The target is Fe2+ transport system protein A, from environmental samples, or possibly one domain of it.

Target sequence: MTIPLSVTPPGAVAVVVDVDAGPGLRSRLMNMGFVAGARVRVLENGGGHLLVSVGEGPGRTVVLSRGAANKIIVEVETRPGPEKALR

Starting nanobody, numbered sequentially along its chain: QVQLQESGGGLVQPGGSLRLSCAASGSIFSRNLAGWYRQDPGKGRELVALIDSGGNTYYAGSVKGRFTISRDNAKNTVYLEMSSLKPEDTAVYYCNALVWVSPSGLDTFWGQGTQVTVSS

The predicted pose of the binder on its target:
């Protein structure tokens, strides 16, 4: 499931697919770790800013404006429900 | 198990308006991500609009300023208000929810779709 990071549910694990921004903002986001294939997790999403973790393991915590997060496209990790997995 | 049912599609002239509705089994929209996607024949599903549990919205560039997503938590329903409709908005519109299903994690549910046709 591919969605903007700005509306990715808190607690979800996702992978960066693309940064759909102009060259300046794109470079700044990439320097913060938002590159294709990077793992991200939304820690908080309440209003004008997001708190996210970027990278493997504990990662690095980053604060993003909602506007910047709108430009980061992620693939959200999803699983079948427990009744399908358990039988 | 989450079930989603779309309604409100139909035939409309260019410049017209429609309101799509998506009713859910149970009160899922207040706690999860919901939205609308559309599909042209021969293409994949395109994101149209999303609304999260905090009321934050996202719109595809092609519909921004013309479409409005909203939700009514009391009715467990998400709406898409479409205005200034163009022939290129013709598609099957699908409701979608991204739902925490404990303990298995995050899962995706789709409605069956509703046809919107914009033609003179």
């Amino acid at each position: 499931m591919t969605i903007p990071l700005s509306v990715t549910p808190p607690g979800a694990v996702a992978v960066v697919v693309d940064v759909d921004a102009g060259p300046g903002l794109r470079s700044r986001l990439m320097n913060m770790g938002f590159v294709a294939g990077a793992r991200v997790r939304v820690l908080e999403n309440g209003g004008g800013h997001l708190l996210v973790s970027v990278g493997e393991g504990p990662g690095r915590t980053v604060v993003l404006s909602r506007g910047a997060a709108n430009k980061i496209i992620v693939e959200v990790e999803t699983r079948p429900g427990p009744e399908k997995a358990l039988r | 198990q989450v079930q989603l049912q779309e309604s409100g599609g139909g035939l409309v002239q260019p410049g017209g308006s429609l309101r799509l509705s998506c009713a859910a089994s149970g009160s899922i929209f207040s706690r999860n991500l919901a939205g609308w996607y559309r599909q042209d024949p021969g293409k994949g599903r395109e994101l149209v609009a999303l609304i999260d549990s905090g009321g934050n919205t996202y719109y595809a560039g092609s519909v921004k300023g013309r479409f409005t997503i909203s939700r009514d938590n009391a009715k467990n329903t998400v709406y898409l208000e479409m205005s200034s409709l163009k022939p290129e908005d013709t598609a099957v519109y699908y409701c979608n929810a991204l739902v925490w299903v404990s303990p298995s994690g995050l899962d995706t549910f789709w409605g069956q779709g509703t046809q919107v046709t914009v033609s003179s």

All structures and outcomes here are computed, with each change judged from a predicted interface rather than by measurement.

The first candidate, Y58R+S104T, comes out far behind the starting design in the prediction. The binder's Tyr58, in CDR2, rests against target Pro4, while Ser104 in CDR3 only grazes target Arg79. The variant has no reliable pose. A flexible, charged arginine may be a poor replacement for a ring lying against proline, but the two effects cannot be separated.

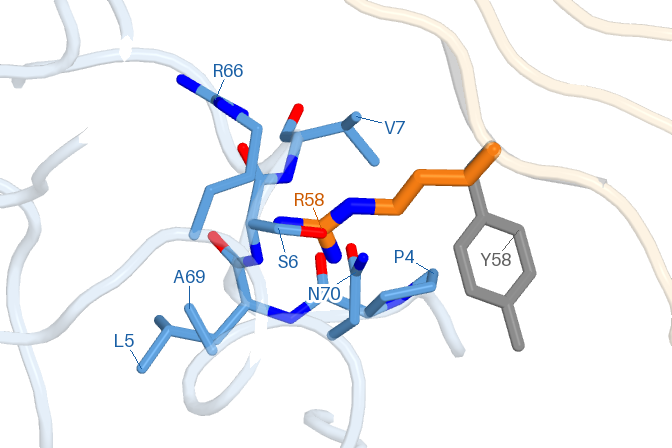
Y58R is overlaid on the earlier pose near target Pro4, Val7, Arg66 and Asn70, with the old side chain gray, the new one orange and target residues blue. In every panel, a dashed line is a polar contact in that particular model; the text counts only contacts that most of the models share.

N96W+G105E is favored by the calculation and becomes the best design so far. Both substitutions lie in CDR3. Asn96 hardly reaches target Met1, whereas the broad indole of Trp96 covers both Met1 and Ile3. Glu105 lies against target Arg79, where glycine made no lasting contact. The binder's Leu98 also gains target Val76, and Val101 gains Arg79. The pair probably helps by filling underused space.

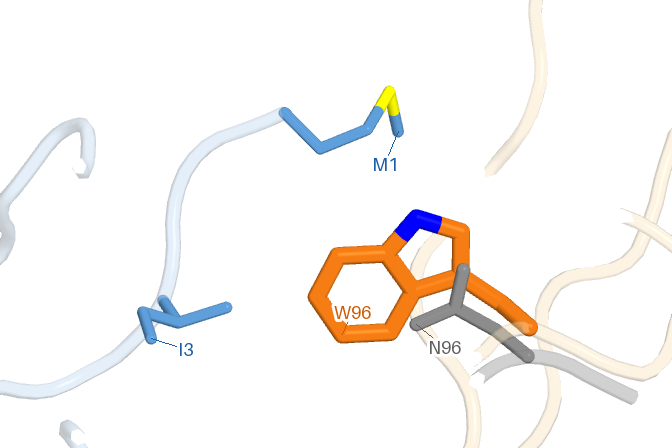
N96W is shown beside target Met1 and Ile3.

With Y58F+E105V+T108D, predicted binding is stronger again, and all three are carried forward. Phe58 keeps target Pro4 and adds Asn70. Val105 rests on target Arg79 as glutamate did, suggesting that this contact needs no negative charge. Asp108 only brushes target Met1 and Thr78, and the binder's Val101 loses Arg79. These small shifts do not reveal which substitution matters.

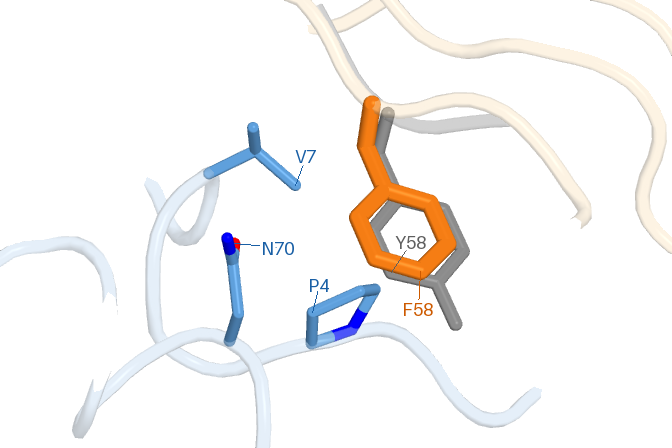
Y58F is shown with target Pro4, Val7 and Asn70.

The calculation strongly disfavors L33F+F58Y. In CDR1, Leu33 sits against target Ile3 and Val7; the bulkier phenylalanine leaves Ile3 and lies along Val7, Thr8 and Pro9. Tyr58 trades target Asn70 for Val7, and Trp96 loses target Met1. New contacts from the binder's Thr57 to target Arg66 and from Phe109 to target Lys84 do not compensate. The ring at 33 may unsettle a closely fitted hydrophobic patch.

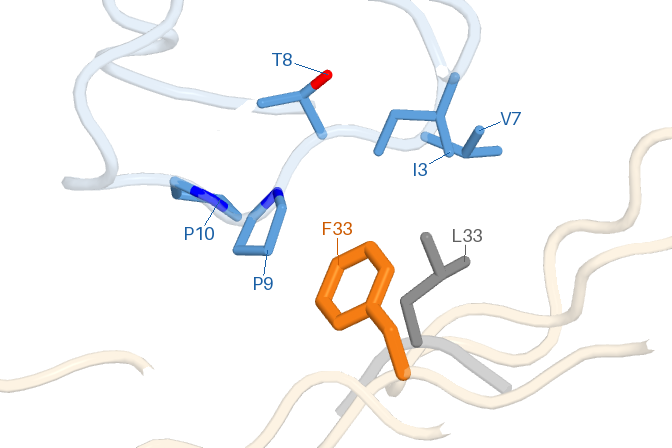
L33F is shown among target Ile3, Val7, Thr8, Pro9 and Pro10.

N56E+W100N falls far behind in the prediction. In the best design so far, Asn56 of CDR2 touches target Arg66, and Trp100 of CDR3 lies over target Gly11 and Ala12. Such small residues let a flat ring approach the backbone closely, and asparagine offers much less surface. Glutamate could in principle pair with Arg66, but no dependable pose emerges to show it.

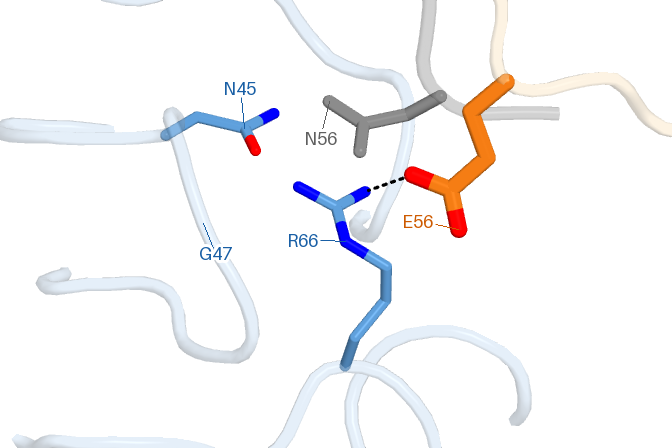
N56E is shown near target Asn45, Gly47 and Arg66.

Predicted binding is weaker for F58Y+L98F. Tyr58 keeps the same partners, target Pro4 and Asn70. Phe98 retains leucine's contacts with target Pro9 and Val76 and adds Thr78. Around it, the binder's Trp100 and Leu106 gain target Pro9, but Leu33 loses target Ile3 and Trp100 loses Gly11. The larger ring seems to gain its reach at its neighbors' expense.

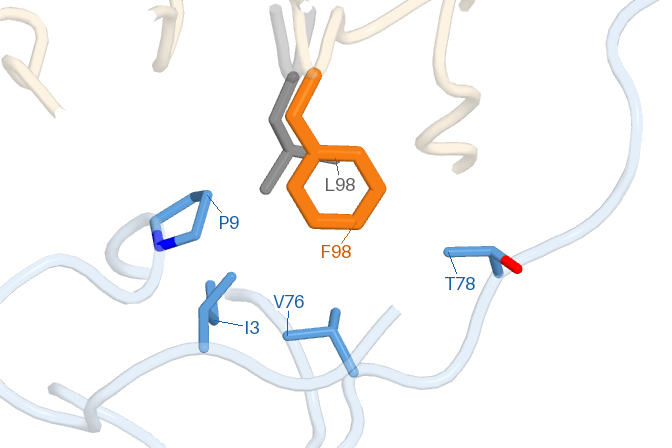
L98F is shown with target Ile3, Pro9, Val76 and Thr78.

D52R+F58I+D108G is heavily disfavored, and the model cannot place it with confidence. Asp52 in CDR2 lies at the fringe of target Ser6, Val7 and Asn45, where a long arginine may not fit. Isoleucine removes the aromatic face from target Pro4 and Asn70, and glycine may loosen CDR3 near target Met1 and Thr78. Any of these could contribute.

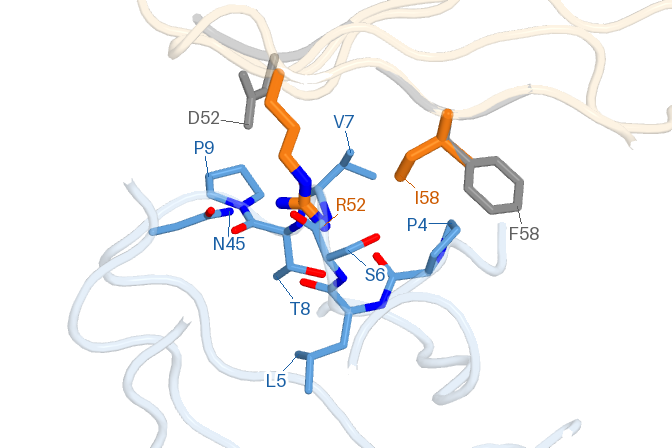
F58I and D52R are overlaid on the earlier pose near target Pro4, Ser6, Val7 and Asn45.

L50R+D52F+D107N also comes out far behind, with no trustworthy predicted pose. Leu50 in CDR2 shares target Ile3 and Val7 with Leu33, so arginine brings a charge to a nonpolar patch. Phenylalanine adds bulk at nearby position 52, and asparagine removes the charge of Asp107, which lies against target Arg79. Each is a plausible cost, though none is tested alone.

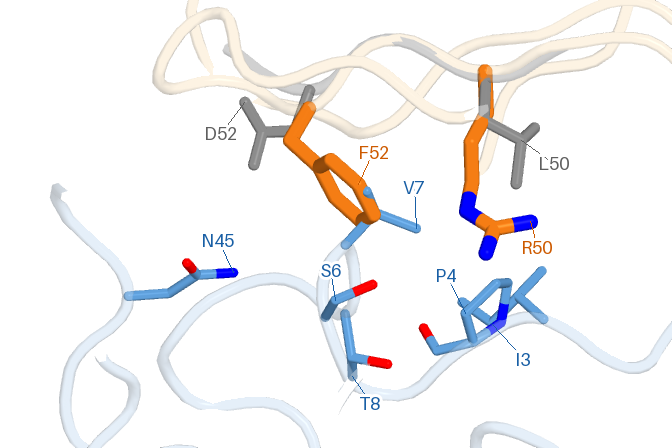
L50R and D52F are overlaid on the earlier pose near target Ile3, Ser6, Val7 and Asn45.

S53P+F58Y comes out ahead in the prediction and is the new best design so far. Position 53 in CDR2 makes no persistent target contact as either serine or proline. Tyr58 touches target Pro4 and Asn70 just as phenylalanine did, and Trp100 gains target Pro9. The contacts explain little here. Proline may steady the loop in a useful shape, but that is an inference.

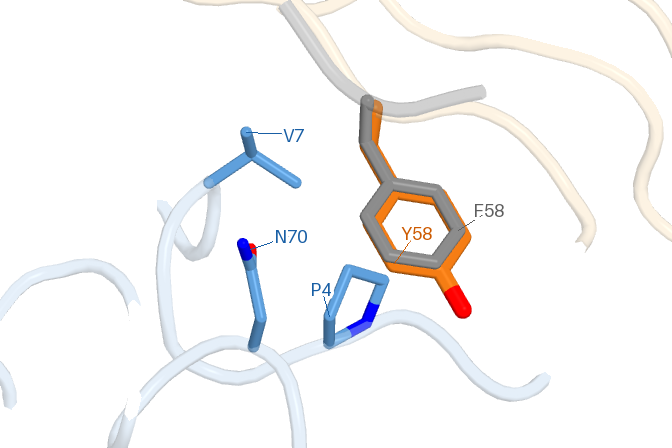
F58Y is shown with target Pro4, Val7 and Asn70.

For L33I+D108L, predicted binding is much weaker and the pose is uncertain. Isoleucine is the same size as Leu33 but branches nearer the backbone, which may spoil the fit against target Ile3 and Val7. Asp108 now makes a backbone hydrogen bond to target Lys84. Leucine could in principle keep such a bond, but it puts a greasy group near a positive charge.

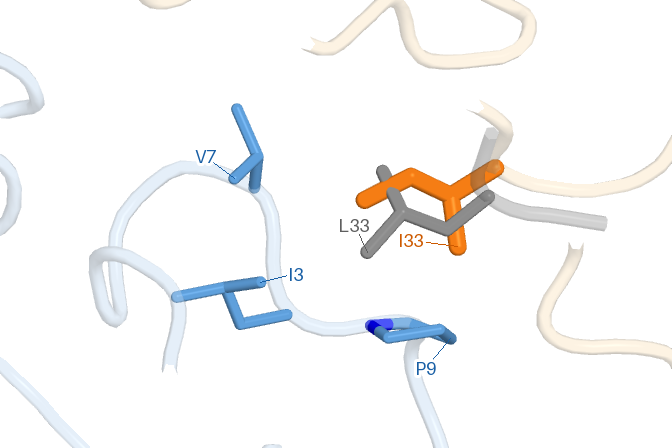
L33I is shown beside target Ile3, Val7 and Pro9.

The calculation disfavors L33I+W96N+L106P by a wide margin and finds no convincing pose. Besides reshaping position 33 again, this candidate withdraws the indole of Trp96 from target Met1 and Ile3. It also puts proline where the backbone of Leu106 hydrogen-bonds to that of target Arg79. With several contact sites altered, no single cause stands out.

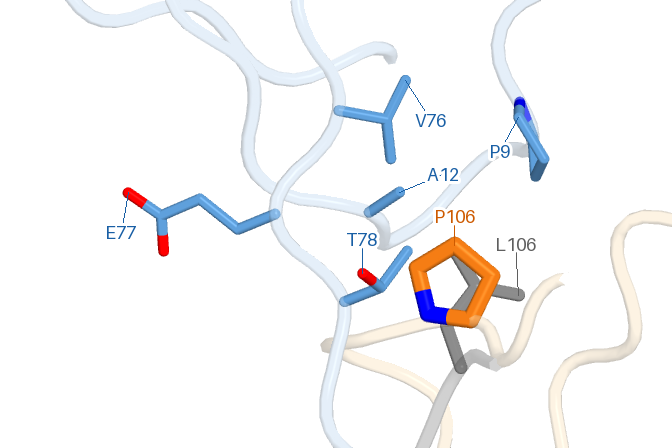
L106P is overlaid on the earlier pose near target Pro9, Ala12, Val76, Glu77 and Thr78.

L33V+L98F lands far behind in the prediction. The shorter Val33 gives up target Ile3 and Val7 and touches only Pro9. Phe98 adds target Ile3 and Thr78 to Pro9 and Val76, while Trp100 again loses target Gly11. The binder's Gln1 and Leu47 pick up target Glu83 and Pro4, respectively, hinting at a shifted pose. Enlarging one hydrophobic residue apparently does not make up for shrinking another.

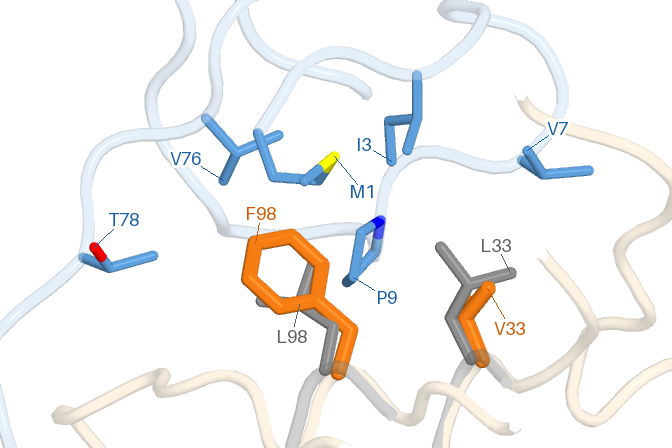
L98F and L33V are shown with target Ile3, Val7, Pro9, Val76 and Thr78.

D52T+L106F is disfavored by the calculation. Thr52 keeps the contact that Asp52 now has with target Val7. Phe106 preserves the backbone hydrogen bond to target Arg79 and spreads over Pro9, Gly11 and Ala12. However, Trp100, which already covers that loop, loses target Pro9, while Leu50 loses target Val7 and Trp96 loses Met1. The two rings may be competing for one surface.

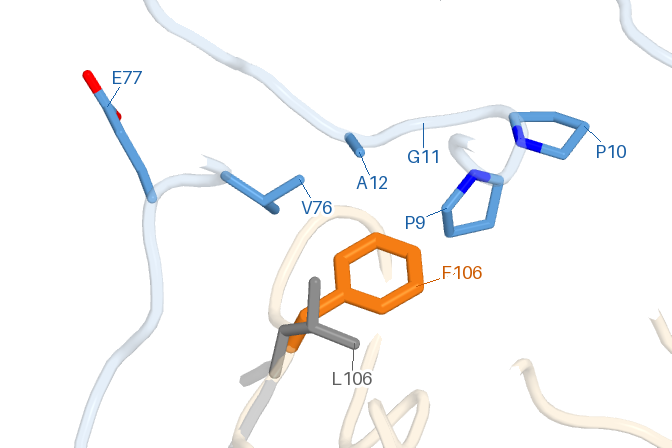
L106F is shown near target Pro9, Gly11, Ala12 and Val76.

Predicted binding drops sharply with W100M+V105W+F109Q. Met100 keeps target Pro9 and Ala12 but not Gly11. Trp105 lies against target Arg79 and Pro82 and hydrogen-bonds to the Arg79 backbone, while Gln109 gives up phenylalanine's contact with target Lys84. The binder's Leu106 and Asp108 move onto target Thr78, and Leu106 onto Val76, but Leu50, Leu98 and Asp107 lose target Val7, Val76 and Lys84, respectively. The new contacts seem a poor exchange for the established ones.

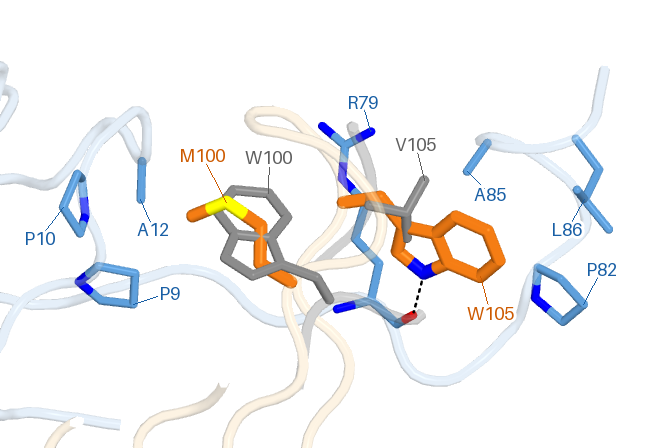
V105W and W100M are shown with target Pro9, Ala12, Arg79 and Pro82.

D52G+N56V+S104E trails by a long way in the prediction. Gly52 has no side chain to meet target Val7, and Val56 now touches Val7 as well as Arg66. Glu104, despite its charge, stays as marginal to target Arg79 as serine was. Pro53 reaches target Pro9 and Pro10, while Leu50, Tyr58 and Trp100 lose target Val7, Asn70 and Pro9, respectively. This pattern suggests that CDR2 has settled differently.

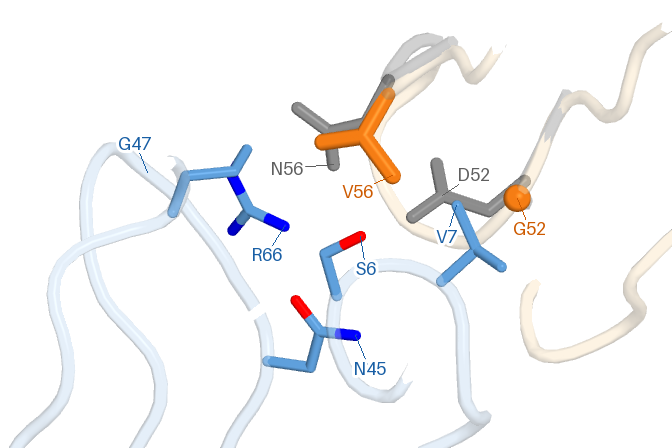
N56V and D52G are shown near target Ser6, Val7, Asn45 and Arg66.

L50I+D107E+D108S looks conservative, yet it is strongly disfavored and has no reliable pose. Asp107 nestles against target Arg79, Pro80 and Lys84, hydrogen-bonds to the backbone of Gly81 and forms a salt bridge with Lys84. Glutamate keeps the charge, but its extra carbon may misplace it. Isoleucine also changes the branching against target Ile3 and Val7, and serine removes the charge of Asp108 near target Lys84.

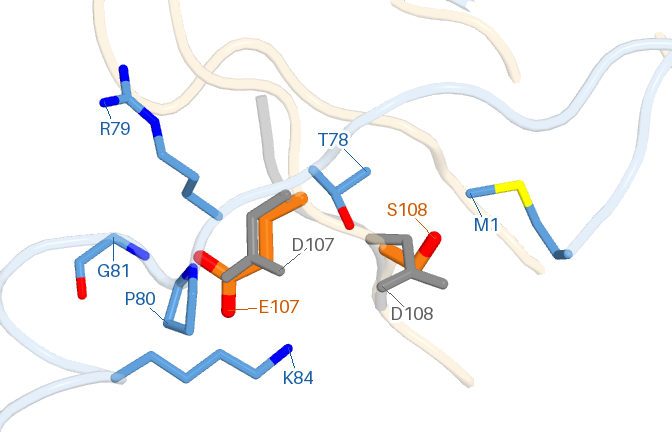
D107E and D108S are overlaid on the earlier pose near target Arg79, Pro80, Gly81 and Lys84.

With N56D+V105S+L106P, predicted binding is far weaker. Asp56 forms a salt bridge with target Arg66, and Asp107 gains one with target Arg79. Pro106 keeps the backbone hydrogen bond to Arg79, presumably through its carbonyl. But Ser105 only skims target Glu77, Thr78 and Arg79, and Leu50, Trp96 and Asp107 lose target Val7, Met1 and Pro80, respectively. The added charge pairs apparently cannot offset looser packing.

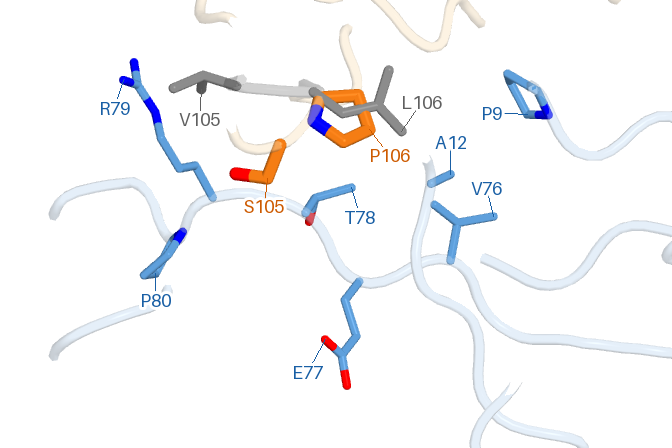
L106P and V105S are shown with target Pro9, Val76, Glu77, Thr78 and Arg79.

N56D+L106P, which leaves Val105 in place, is likewise far behind in the prediction. No secure pose shows what becomes of the contacts with target Arg66 and Arg79. Serine at 105 is therefore not needed for a large loss. Proline may distort CDR3, and every candidate carrying it at 106 fares badly, but its effect is never separated from other substitutions.

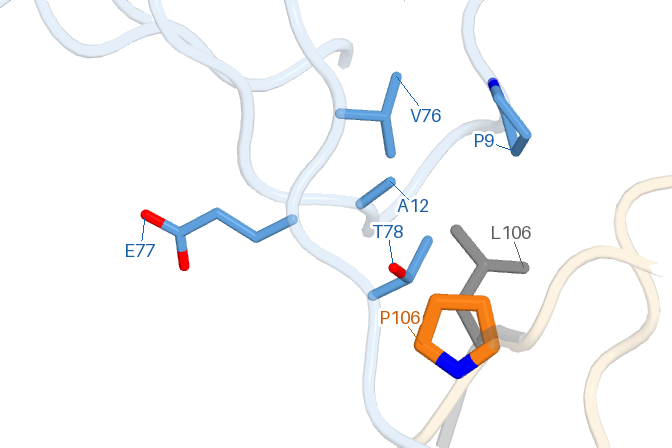
L106P is overlaid on the earlier pose beside target Pro9, Ala12, Val76, Glu77 and Thr78.

The best design overall carries S53P+N96W+G105V+T108D, with position 58 back at its original tyrosine. It comes out far ahead of the start in the prediction, and its modelled interface is confident.

Final sequence: QVQLQESGGGLVQPGGSLRLSCAASGSIFSRNLAGWYRQDPGKGRELVALIDPGGNTYYAGSVKGRFTISRDNAKNTVYLEMSSLKPEDTAVYYCWALVWVSPSVLDDFWGQGTQVTVSS

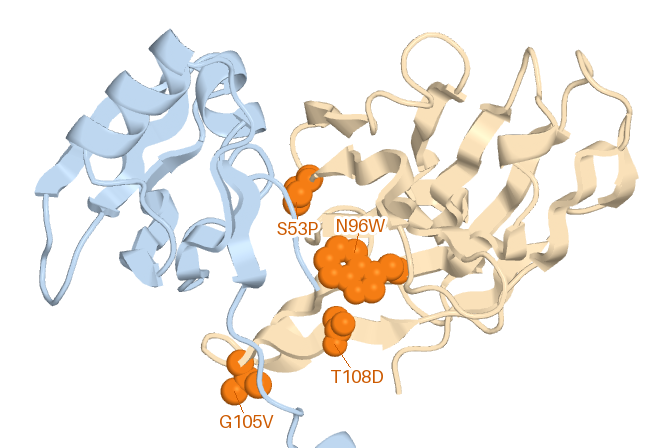
The final complex is shown with the target pale blue, the binder pale orange and the side chains that differ from the start as orange spheres.

The predictions favor a binder that fits closely around the target's nonpolar N-terminal stretch. That means leucines at binder positions 33 and 50 against target Ile3 and Val7, tryptophan at 96 over Met1 and Ile3, leucine at 98 against Pro9 and Val76, and tryptophan at 100 across Pro9, Gly11 and Ala12. An aromatic ring at 58, tyrosine or phenylalanine, suits target Pro4 and Asn70. Around these, the binder's framework Tyr37 hydrogen-bonds to the backbone of target Thr2, Asp52 meets target Val7, Asn56 meets target Arg66, and Pro53 may support CDR2.

Along the target's stretch from Arg79 to Lys84, the calculation favors valine at binder position 105 against Arg79, leucine at 106 with its backbone bonded to Arg79, aspartates at 107 and 108, and phenylalanine at 109 against Lys84. The short acidic side chain at 107 engages both target Gly81 and Lys84.

The predictions argue against resizing or rebranching the leucines at 33 and 50, placing arginine at 50, 52 or 58, crowding 98 or 106 with phenylalanine, putting proline at 106, and shrinking Trp100. Because substitutions always come in groups, these preferences are inferred from combinations. Across them, an extra contact or salt bridge tends not to be favored when it costs the existing hydrophobic fit.